Nanobody variants against a rhodanese domain-containing protein

The target was a rhodanese domain-containing protein from Bacillota, or possibly one domain of it. Its sequence was: MNLFNLFRHPKPLENLSPQDISEKWNESPKPVILDVRTQMEYQSGHIEGAKSFPWGQEKEVASQYSADTPLILICKTGHRSQAAANTLLKLGFKKLSHLEGGMDRWKKEGFPTE

The site combined the target's N-terminal stretch with loops and helices from further along the chain. The binder was a nanobody (VHH) that started as: QVQLVETGGGLVQPGGSLRLSCTASGFTFDDYLDNWVRQAPGKGLEWLSGIFGDSSYTYYADSVKGRFTISRDNAKNTLYLQMNSLQPDDTAVYFCAKLDLSVPPYPGGELKVIWGQGTQVTVSS

Co-folded model of the target and the binder:
């Protein structure tokens, strides 16, 4: 029962609230926000400035961003973003955070989408 | 309580095919990801494939893309893995696993995952 850890929260992954992300978006430089939901989920509403990289495209993320780049990962509930984080850590990324509770929480707490 | 039972394993020659089934009994989650995972002798778990409960998306590990196909029959509450072009290094115990997506994955430290008992697949001449 102990080995299906694909979606486990990795220790280096920082948890952010919707408020934390909104505050970071008002800073300079703006954070790199990656939405790892499906393309269709992304198109139906996403966080301002988020780029679409559906779960499974972590090699493409690594081709476009250096391993030193701080990344904020977004999914629907937090599961896919933790899975993506596990993969990105293996690819050498060190500055990873994600939205705890995902877009479900973002919308439930009344934060805007575009 | 949900229980998962895998069937369809067995002995097959290299190049052969098998279809694994995983039937769920009891209540299932409203929002979930069904998965196939295998464990070869003396090795750790390898995630192979996943499908959302509404069959909207399928995902595959690179090691099985093009050879394996995941699917569901929702009327029978059954998950399938069609395995083609099997080779000796596909020999493993194959497990299905159901991940509850309706509850955030953190905190408490545990994902809500139901595991099957596993079915043996052996590819040998």
């Amino acid at each position: 029962m102990n080995l299906f850890n694909l979606f486990r929260h990795p220790k280096p992954l920082e948890n952010l609230s919707p408020q934390d992300i909104s505050e970071k978006w008002n800073e300079s430089p703006k954070p790199v926000i990656l939405d790892v939901r499906t393309q269709m989920e992304y198109q139906s509403g996403h966080i301002e400035g988020a780029k679409s990289f559906p779960w499974g495209q972590e090699k493409e993320v690594a081709s476009q961003y250096s391993a030193d780049t701080p990344l904020i990962l977004i999914c629907k509930t937090g599961h896919r973003s933790q899975a993506a984080a596990n993969t990105l850590l293996k690819l050498g990324f060190k500055k990873l955070s994600h939205l705890e509770g995902g877009m479900d929480r973002w919308k439930k707490e009344g934060f805007p989408t575009e | 309580q949900v229980q998962l039972v895998e069937t369809g394993g067995g002995l097959v020659q290299p190049g052969g095919s098998l279809r694994l089934s995983c039937t769920a009994s009891g209540f299932t989650f409203d929002d979930y990801l069904d998965n196939w995972v295998r464990q070869a002798p003396g090795k750790g778990l390898e995630w192979l494939s996943g499908i959302f409960g509404d069959s909207s998306y399928t995902y595959y590990a690179d090691s099985v893309k093009g050879r394996f196909t995941i699917s569901r029959d929702n009327a029978k509450n059954t998950l399938y893995l069609q395995m083609n072009s099997l080779q000796p290094d596909d020999t493993a115990v194959y497990f299905c696993a159901k991940l509850d997506l309706s509850v955030p994955p953190y905190p408490g430290g545990e994902l809500k995952v139901i595991w099957g008992q596993g079915t043996q697949v052996t590819v040998s001449s």

Nothing was measured: the structures were predicted, and every binding outcome was inferred from them. A script chose the mutations and applied them to the parent sequence, meaning the best design at that point. Numbering is sequential along each chain, with no antibody scheme, and residues belong to the binder unless assigned to the target.

Relative to the starting sequence, Leu101 to Met with Pro104 to Leu made the predicted interaction neither clearly stronger nor weaker. In CDR3, Leu101 had rested against target His79, while Pro104 grazed target Thr77 and His79. Both replacements kept these positions nonpolar, which may have made them tolerable, but the variant's placement was too uncertain to confirm this. The parent sequence stayed as it was.

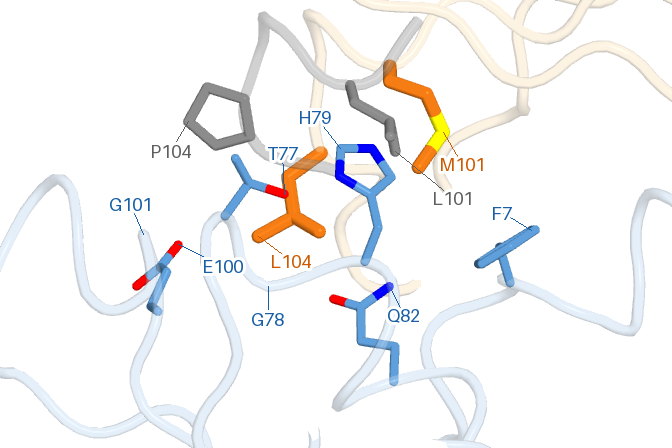
Leu101 to Met and Pro104 to Leu near target Phe7, Thr77 and His79, with old side chains in gray, new ones in orange and target residues in blue. Throughout, dashed lines are the polar contacts of just the one model drawn; only those that persist from model to model count as bonds in the text.

For Pro105 to Asp with Tyr106 to Gly, predicted binding was lower. Pro105 had lain against target Gly78, His79 and Gln82, whereas Tyr106 had no consistent partner. The variant could not be positioned reliably. Removing a proline and adding a glycine may have made CDR3 too flexible, and a charge may have been costly to bury.

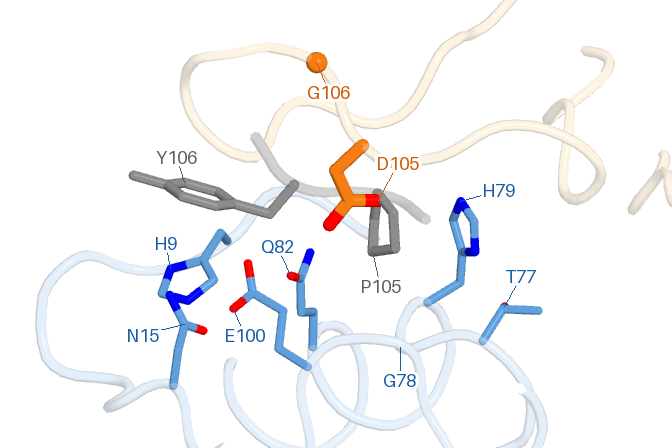
Pro105 to Asp and Tyr106 to Gly, overlaid on the parent's pose near target Gly78, His79 and Gln82.

With Asp31 to Ile and Pro105 to Thr present, the binder's hold was predicted to tighten. In CDR1, Ile31 replaced a salt bridge to target Lys76 with packing against the same residue, whose long hydrocarbon stem can suit a nonpolar neighbour. Thr105 kept proline's contacts with target Gly78 and His79, though not Gln82, and hydrogen bonded to the backbone of target Thr77 and Gly101, including a backbone-to-backbone bond with the former. Unlike proline, threonine has both a backbone NH and a hydroxyl to donate.

Nearby, Leu101, Pro104 and Tyr106 settled against target Phe7, Thr77 and Glu100 respectively, although framework Trp47 left target Leu6. Better anchoring of CDR3 was a plausible cause of the gain, but neither mutation was tested alone. Both were carried forward.

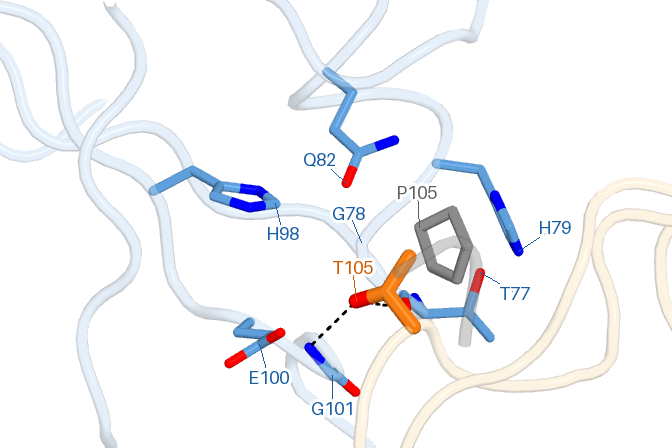
Pro105 to Thr among target Thr77, Gly78, His79 and Gly101.

Introducing Ile31 to Glu and Phe52 to Asp gave a steep decline in predicted binding. Ile31 had leaned on target Lys76, and Phe52 of CDR2 on target Trp55 and Arg80. Acids might seem natural partners for lysine and arginine, but no dependable complex emerged, and the lost nonpolar surface may have outweighed any charge attraction.

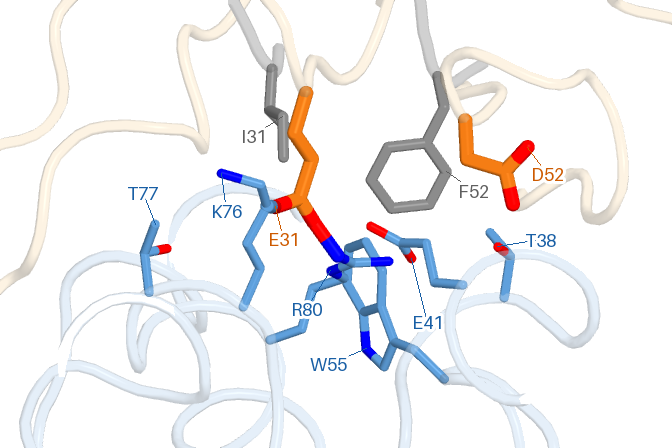
Ile31 to Glu and Phe52 to Asp, with target Trp55, Lys76 and Arg80.

In the Leu99 to Val variant, the modelled interaction was strengthened. This CDR3 residue shifted its contact from target Phe7 to target Leu3. Trp47 regained target Leu6 and formed a backbone-to-backbone hydrogen bond with target Met1, while Leu101 moved from target His79 to Arg80. Phe52 lost target Trp55, and Pro104 lost target Gly101. The shorter side chain, still hydrophobic, probably let the target's N-terminal stretch fit better against the framework. Val99 joined the parent sequence.

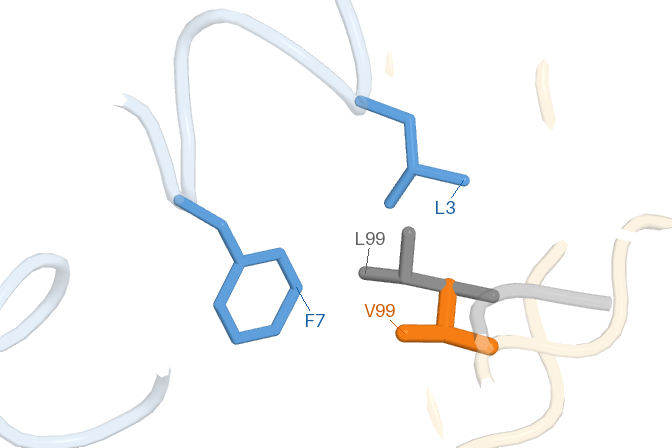
Leu99 to Val beside target Leu3 and Phe7.

Compared with this new parent sequence, Phe52 to Gly with Tyr106 to His made the predicted interaction much weaker. Phe52 had contacted target Thr38 and Arg80, and glycine offered nothing in its place. Tyr106 had lain against target Glu100 and Arg105, whereas histidine only brushed the glutamate. Tyr57 also lost its hydrogen bond to the backbone of target Gln39. A few new contacts elsewhere apparently could not offset the aromatic packing lost from two loops.

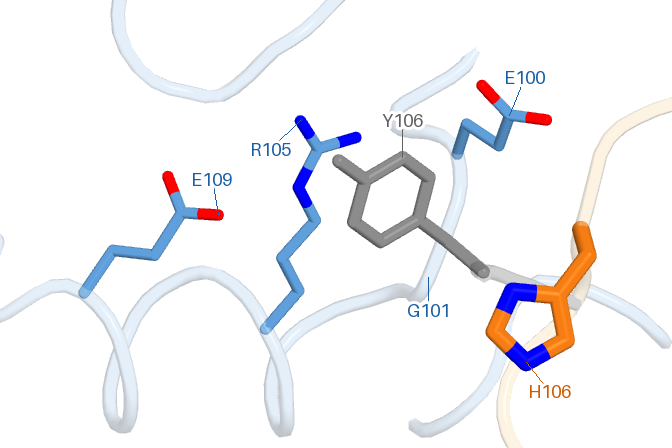
Tyr106 to His near target Glu100 and Arg105.

For Ile31 to Tyr with Leu101 to Lys, computed binding was far lower. Ile31 had touched target Lys76, and Leu101 had sat against target Phe7 and Arg80 while making a backbone hydrogen bond to target Thr77. Without a trustworthy model of the variant, the explanation remained tentative: lysine would bring a positive charge close to the arginine, and tyrosine might be too bulky at position 31.

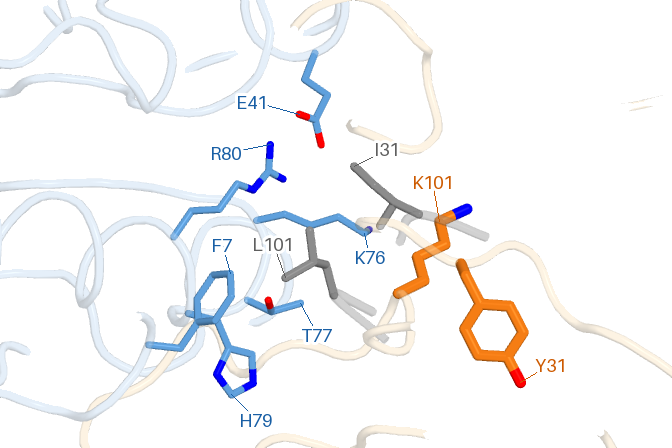
Ile31 to Tyr and Leu101 to Lys, superimposed on the parent's pose with target Phe7, Lys76 and Arg80.

With Leu33 to Asn and Ser102 to Ile in place, the binder's hold was expected to loosen sharply. Leu33 of CDR1 had nestled against the rings of target Phe7 and Trp55, while Ser102 only skimmed target Lys76, Thr77 and Asp104. The new contacts could not be established. A polar amide would be a poor substitute for leucine beside two aromatics, though Ile102 may have contributed too.

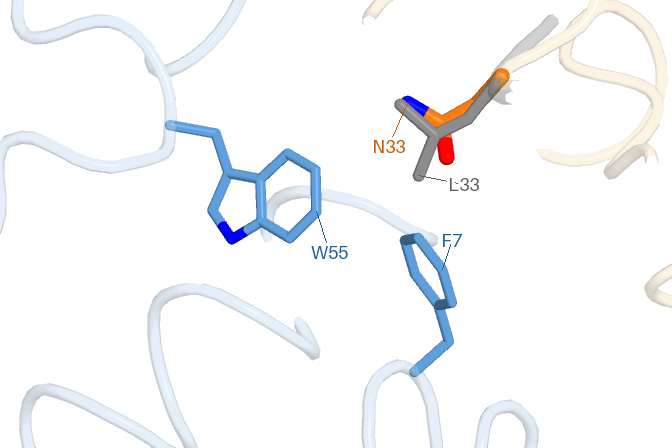
Leu33 to Asn, laid onto the parent's pose beside target Phe7 and Trp55.

Introducing Ala97 to Arg brought a decline in predicted binding. At the base of CDR3, alanine had scarcely reached target Leu3, and arginine made only glancing contact with target Leu3 and Phe4. Elsewhere, Trp47 lost its hydrogen bond to target Met1, and Leu33 and Tyr57 lost target Trp55 and Thr38 respectively, although Phe52 and Leu101 each recovered an earlier contact. A long, charged side chain beside this hydrophobic patch seemed to unsettle the wider fit.

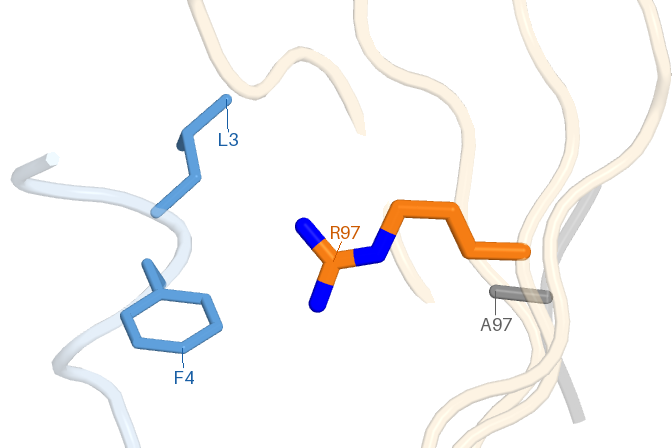
Ala97 to Arg near target Leu3 and Phe4.

In the variant combining Pro104 to His and Tyr106 to Lys, the modelled interaction was greatly weakened. Histidine still met target Thr77, as proline had, but lysine kept neither of tyrosine's contacts with target Glu100 and Arg105. Thr105 lost its hydrogen bond to target Gly101, and Trp47 and Val113 each lost a contact in the target's N-terminal stretch. The tyrosine ring, the proline's rigidity or both may have been holding the loop in place.

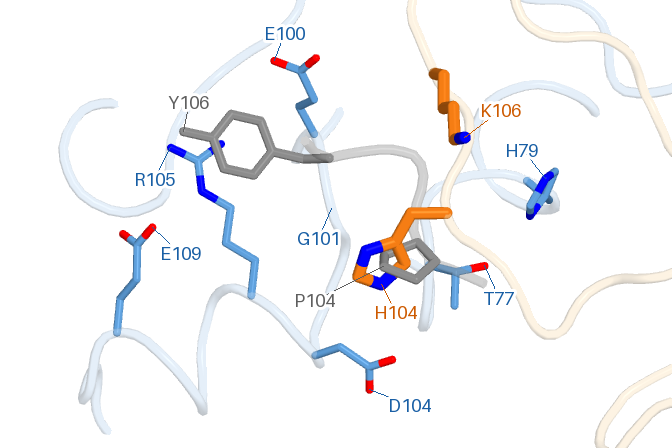
Pro104 to His and Tyr106 to Lys, with target Thr77, Glu100 and Arg105.

Relative to the parent sequence, Phe52 to Leu with Gly53 to Trp made the predicted interaction much stronger. Phe52 had covered target Thr38 and Arg80, and Gly53 had no lasting contact. Afterwards Leu52 merely grazed target Thr38, while Trp53 lay against target Glu41 and Arg80. Tyr57 gave up its hydrogen bond to target Gln39.

In effect, the aromatic contact moved one position along CDR2. A broad indole ring is well suited to lying against arginine, and the smaller leucine may have made room for it, though the two effects were not separated. Both mutations entered the parent sequence.

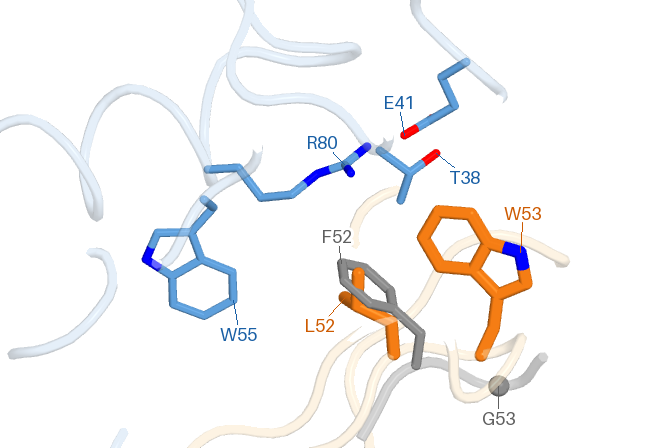
Phe52 to Leu and Gly53 to Trp near target Thr38, Glu41 and Arg80.

For Tyr57 to Pro with Leu111 to Arg, predicted binding was much lower. Tyr57 of CDR2 had rested on target Thr38 and Pro54, but proline managed only a faint contact with target Trp55. In CDR3, Arg111 kept leucine's contacts with target Phe7 and His79 but lost target Phe4. Removing a ring and placing a charge beside the target's phenylalanines were both plausible costs.

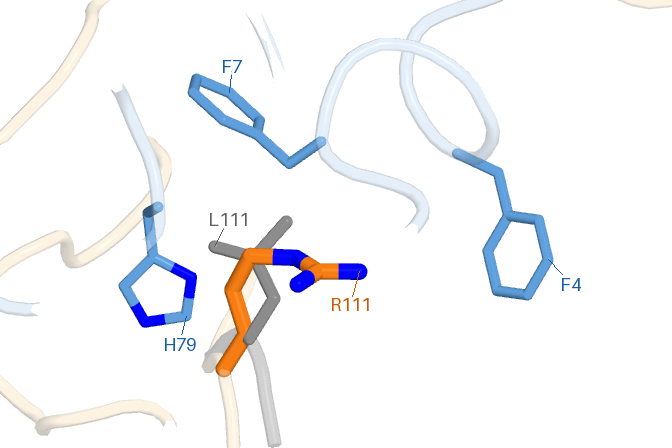
Leu111 to Arg among target Phe4, Phe7 and His79.

With Leu52 to Phe and Pro107 to Asp present, the binder's hold was predicted to loosen greatly. Where leucine had hardly touched the target, phenylalanine reached target Thr38, Trp55 and Arg80. However, Trp53 lost target Arg80, and Trp47 lost target Asn2 and Leu6. The adjacent rings at positions 52 and 53 may have competed for the arginine. Position 107 had no stable contact before or after, but losing its proline could have altered the shape of CDR3.

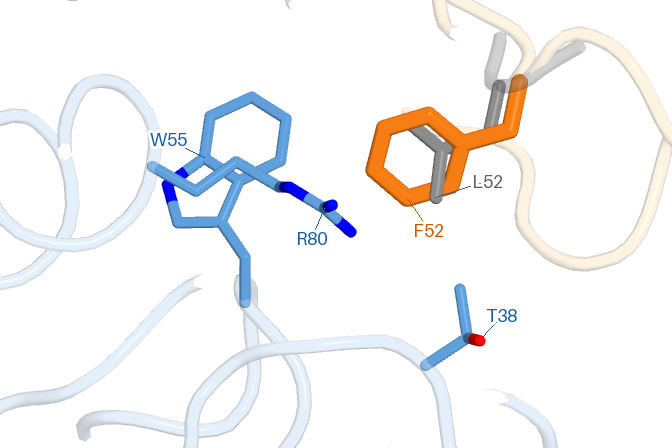
Leu52 to Phe beside target Thr38, Trp55 and Arg80.

Introducing Leu101 to Asn alone produced a large decline in computed binding. Asparagine retained the backbone hydrogen bond to target Thr77, but exchanged packing against target Phe7 and Arg80 for target His79. Trp53 also came away from target Arg80. Since the two side chains are similar in size, the result pointed to a need for nonpolar character here, consistent with the earlier methionine and lysine variants.

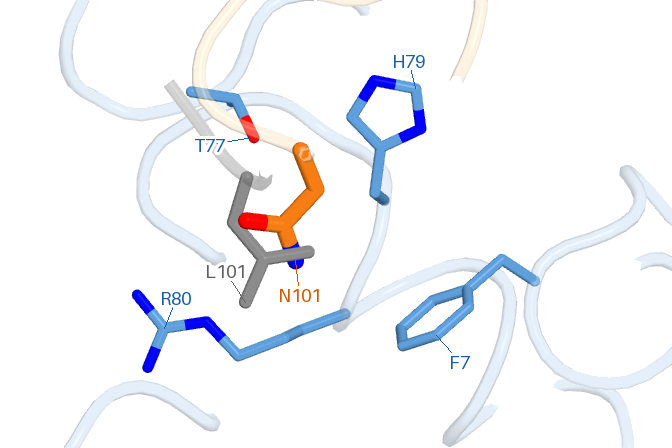
Leu101 to Asn with target Phe7, Thr77, His79 and Arg80.

In the variant with Asn35 to Leu and Glu110 to Asn, the predicted interaction was severely weakened. Position 35 in CDR1 touched target Leu3 either way, and position 110 lost only a marginal contact with target His79. The larger change was at Trp47, which lost its hydrogen bond to target Met1 and its packing against target Asn2 and Leu3, while Tyr57 gained target Trp55 and Gly56. Contacts at the mutated positions did not explain the drop, so the effect may have been indirect.

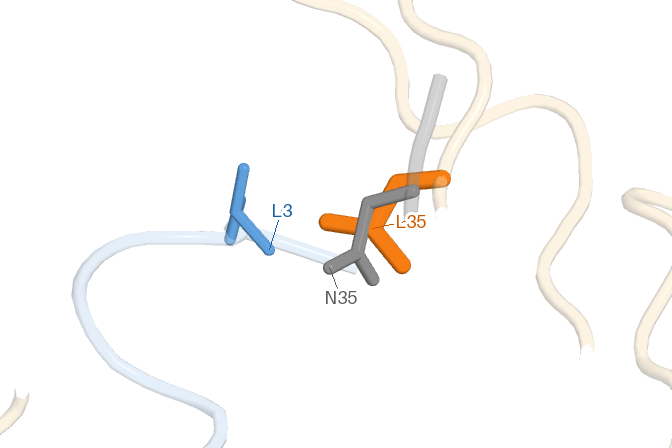
Asn35 to Leu beside target Leu3.

Compared with the parent sequence, Tyr59 to Val with Pro104 to Leu made the modelled interaction far weaker. Tyr59 of CDR2 had both packed against target Trp55 and hydrogen bonded to its backbone, and Pro104 had touched target Thr77. The variant's arrangement was unresolved, but valine lacks tyrosine's reach and hydroxyl. Leu104 had appeared earlier without a clear penalty, which cast suspicion on Val59, although the surrounding sequence had been different.

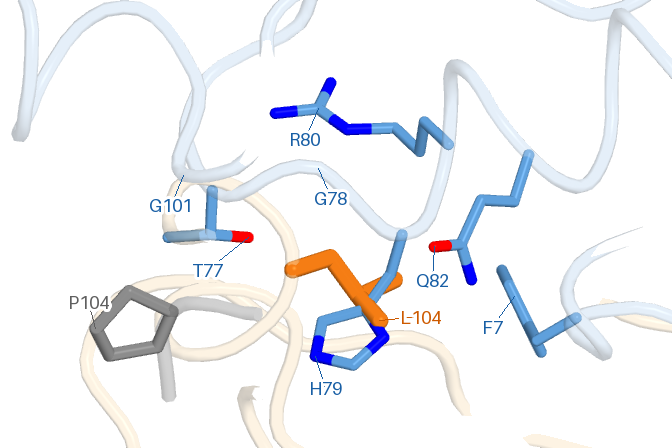
Pro104 to Leu, overlaid on the parent's pose near target Thr77, His79 and Gly101.

The best design overall carried Asp31 to Ile, Phe52 to Leu, Gly53 to Trp, Leu99 to Val and Pro105 to Thr. It was predicted to bind far better than the start, and its interface was modelled with confidence. Its sequence was: QVQLVETGGGLVQPGGSLRLSCTASGFTFDIYLDNWVRQAPGKGLEWLSGILWDSSYTYYADSVKGRFTISRDNAKNTLYLQMNSLQPDDTAVYFCAKVDLSVPTYPGGELKVIWGQGTQVTVSS

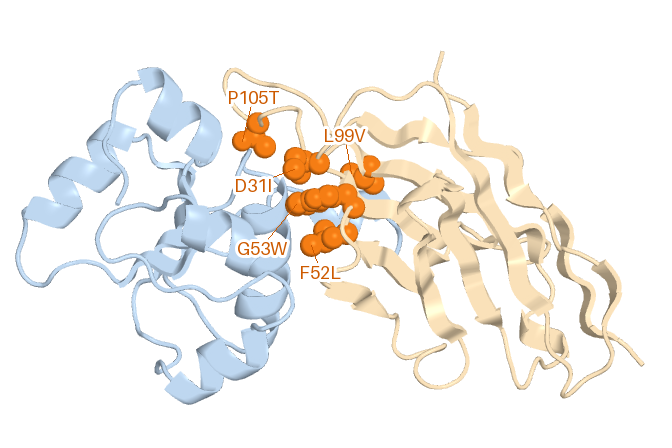
The whole final complex, with the target in pale blue, the binder in pale orange and side chains that differ from the start as orange spheres.

Taken together, the predictions favored a largely hydrophobic surface against target Leu3, Phe4, Leu6 and Phe7, supplied by Leu33, Trp47, Val99, Leu101, Leu111, Val113 and Trp115. Single mutations gave the clearest preferences: valine over leucine at position 99, leucine over asparagine at 101, and alanine over arginine at neighbouring 97.

On the evidence of paired mutations, they also favored Trp53 against target Glu41 and Arg80 with leucine beside it at 52, Ile31 against target Lys76, and a hydrogen-bonding threonine at 105 facing the backbone of target Thr77 and Gly101. Tyrosines were best retained at 57 and 59, against target Thr38, Pro54 and Trp55, and at 106, against target Glu100 and Arg105. The predictions argued against replacing nonpolar contacts with charged or amide side chains, even near an opposite charge, against removing a contacting ring without supplying another, and against changes that pulled Trp47 away from the target's N-terminus.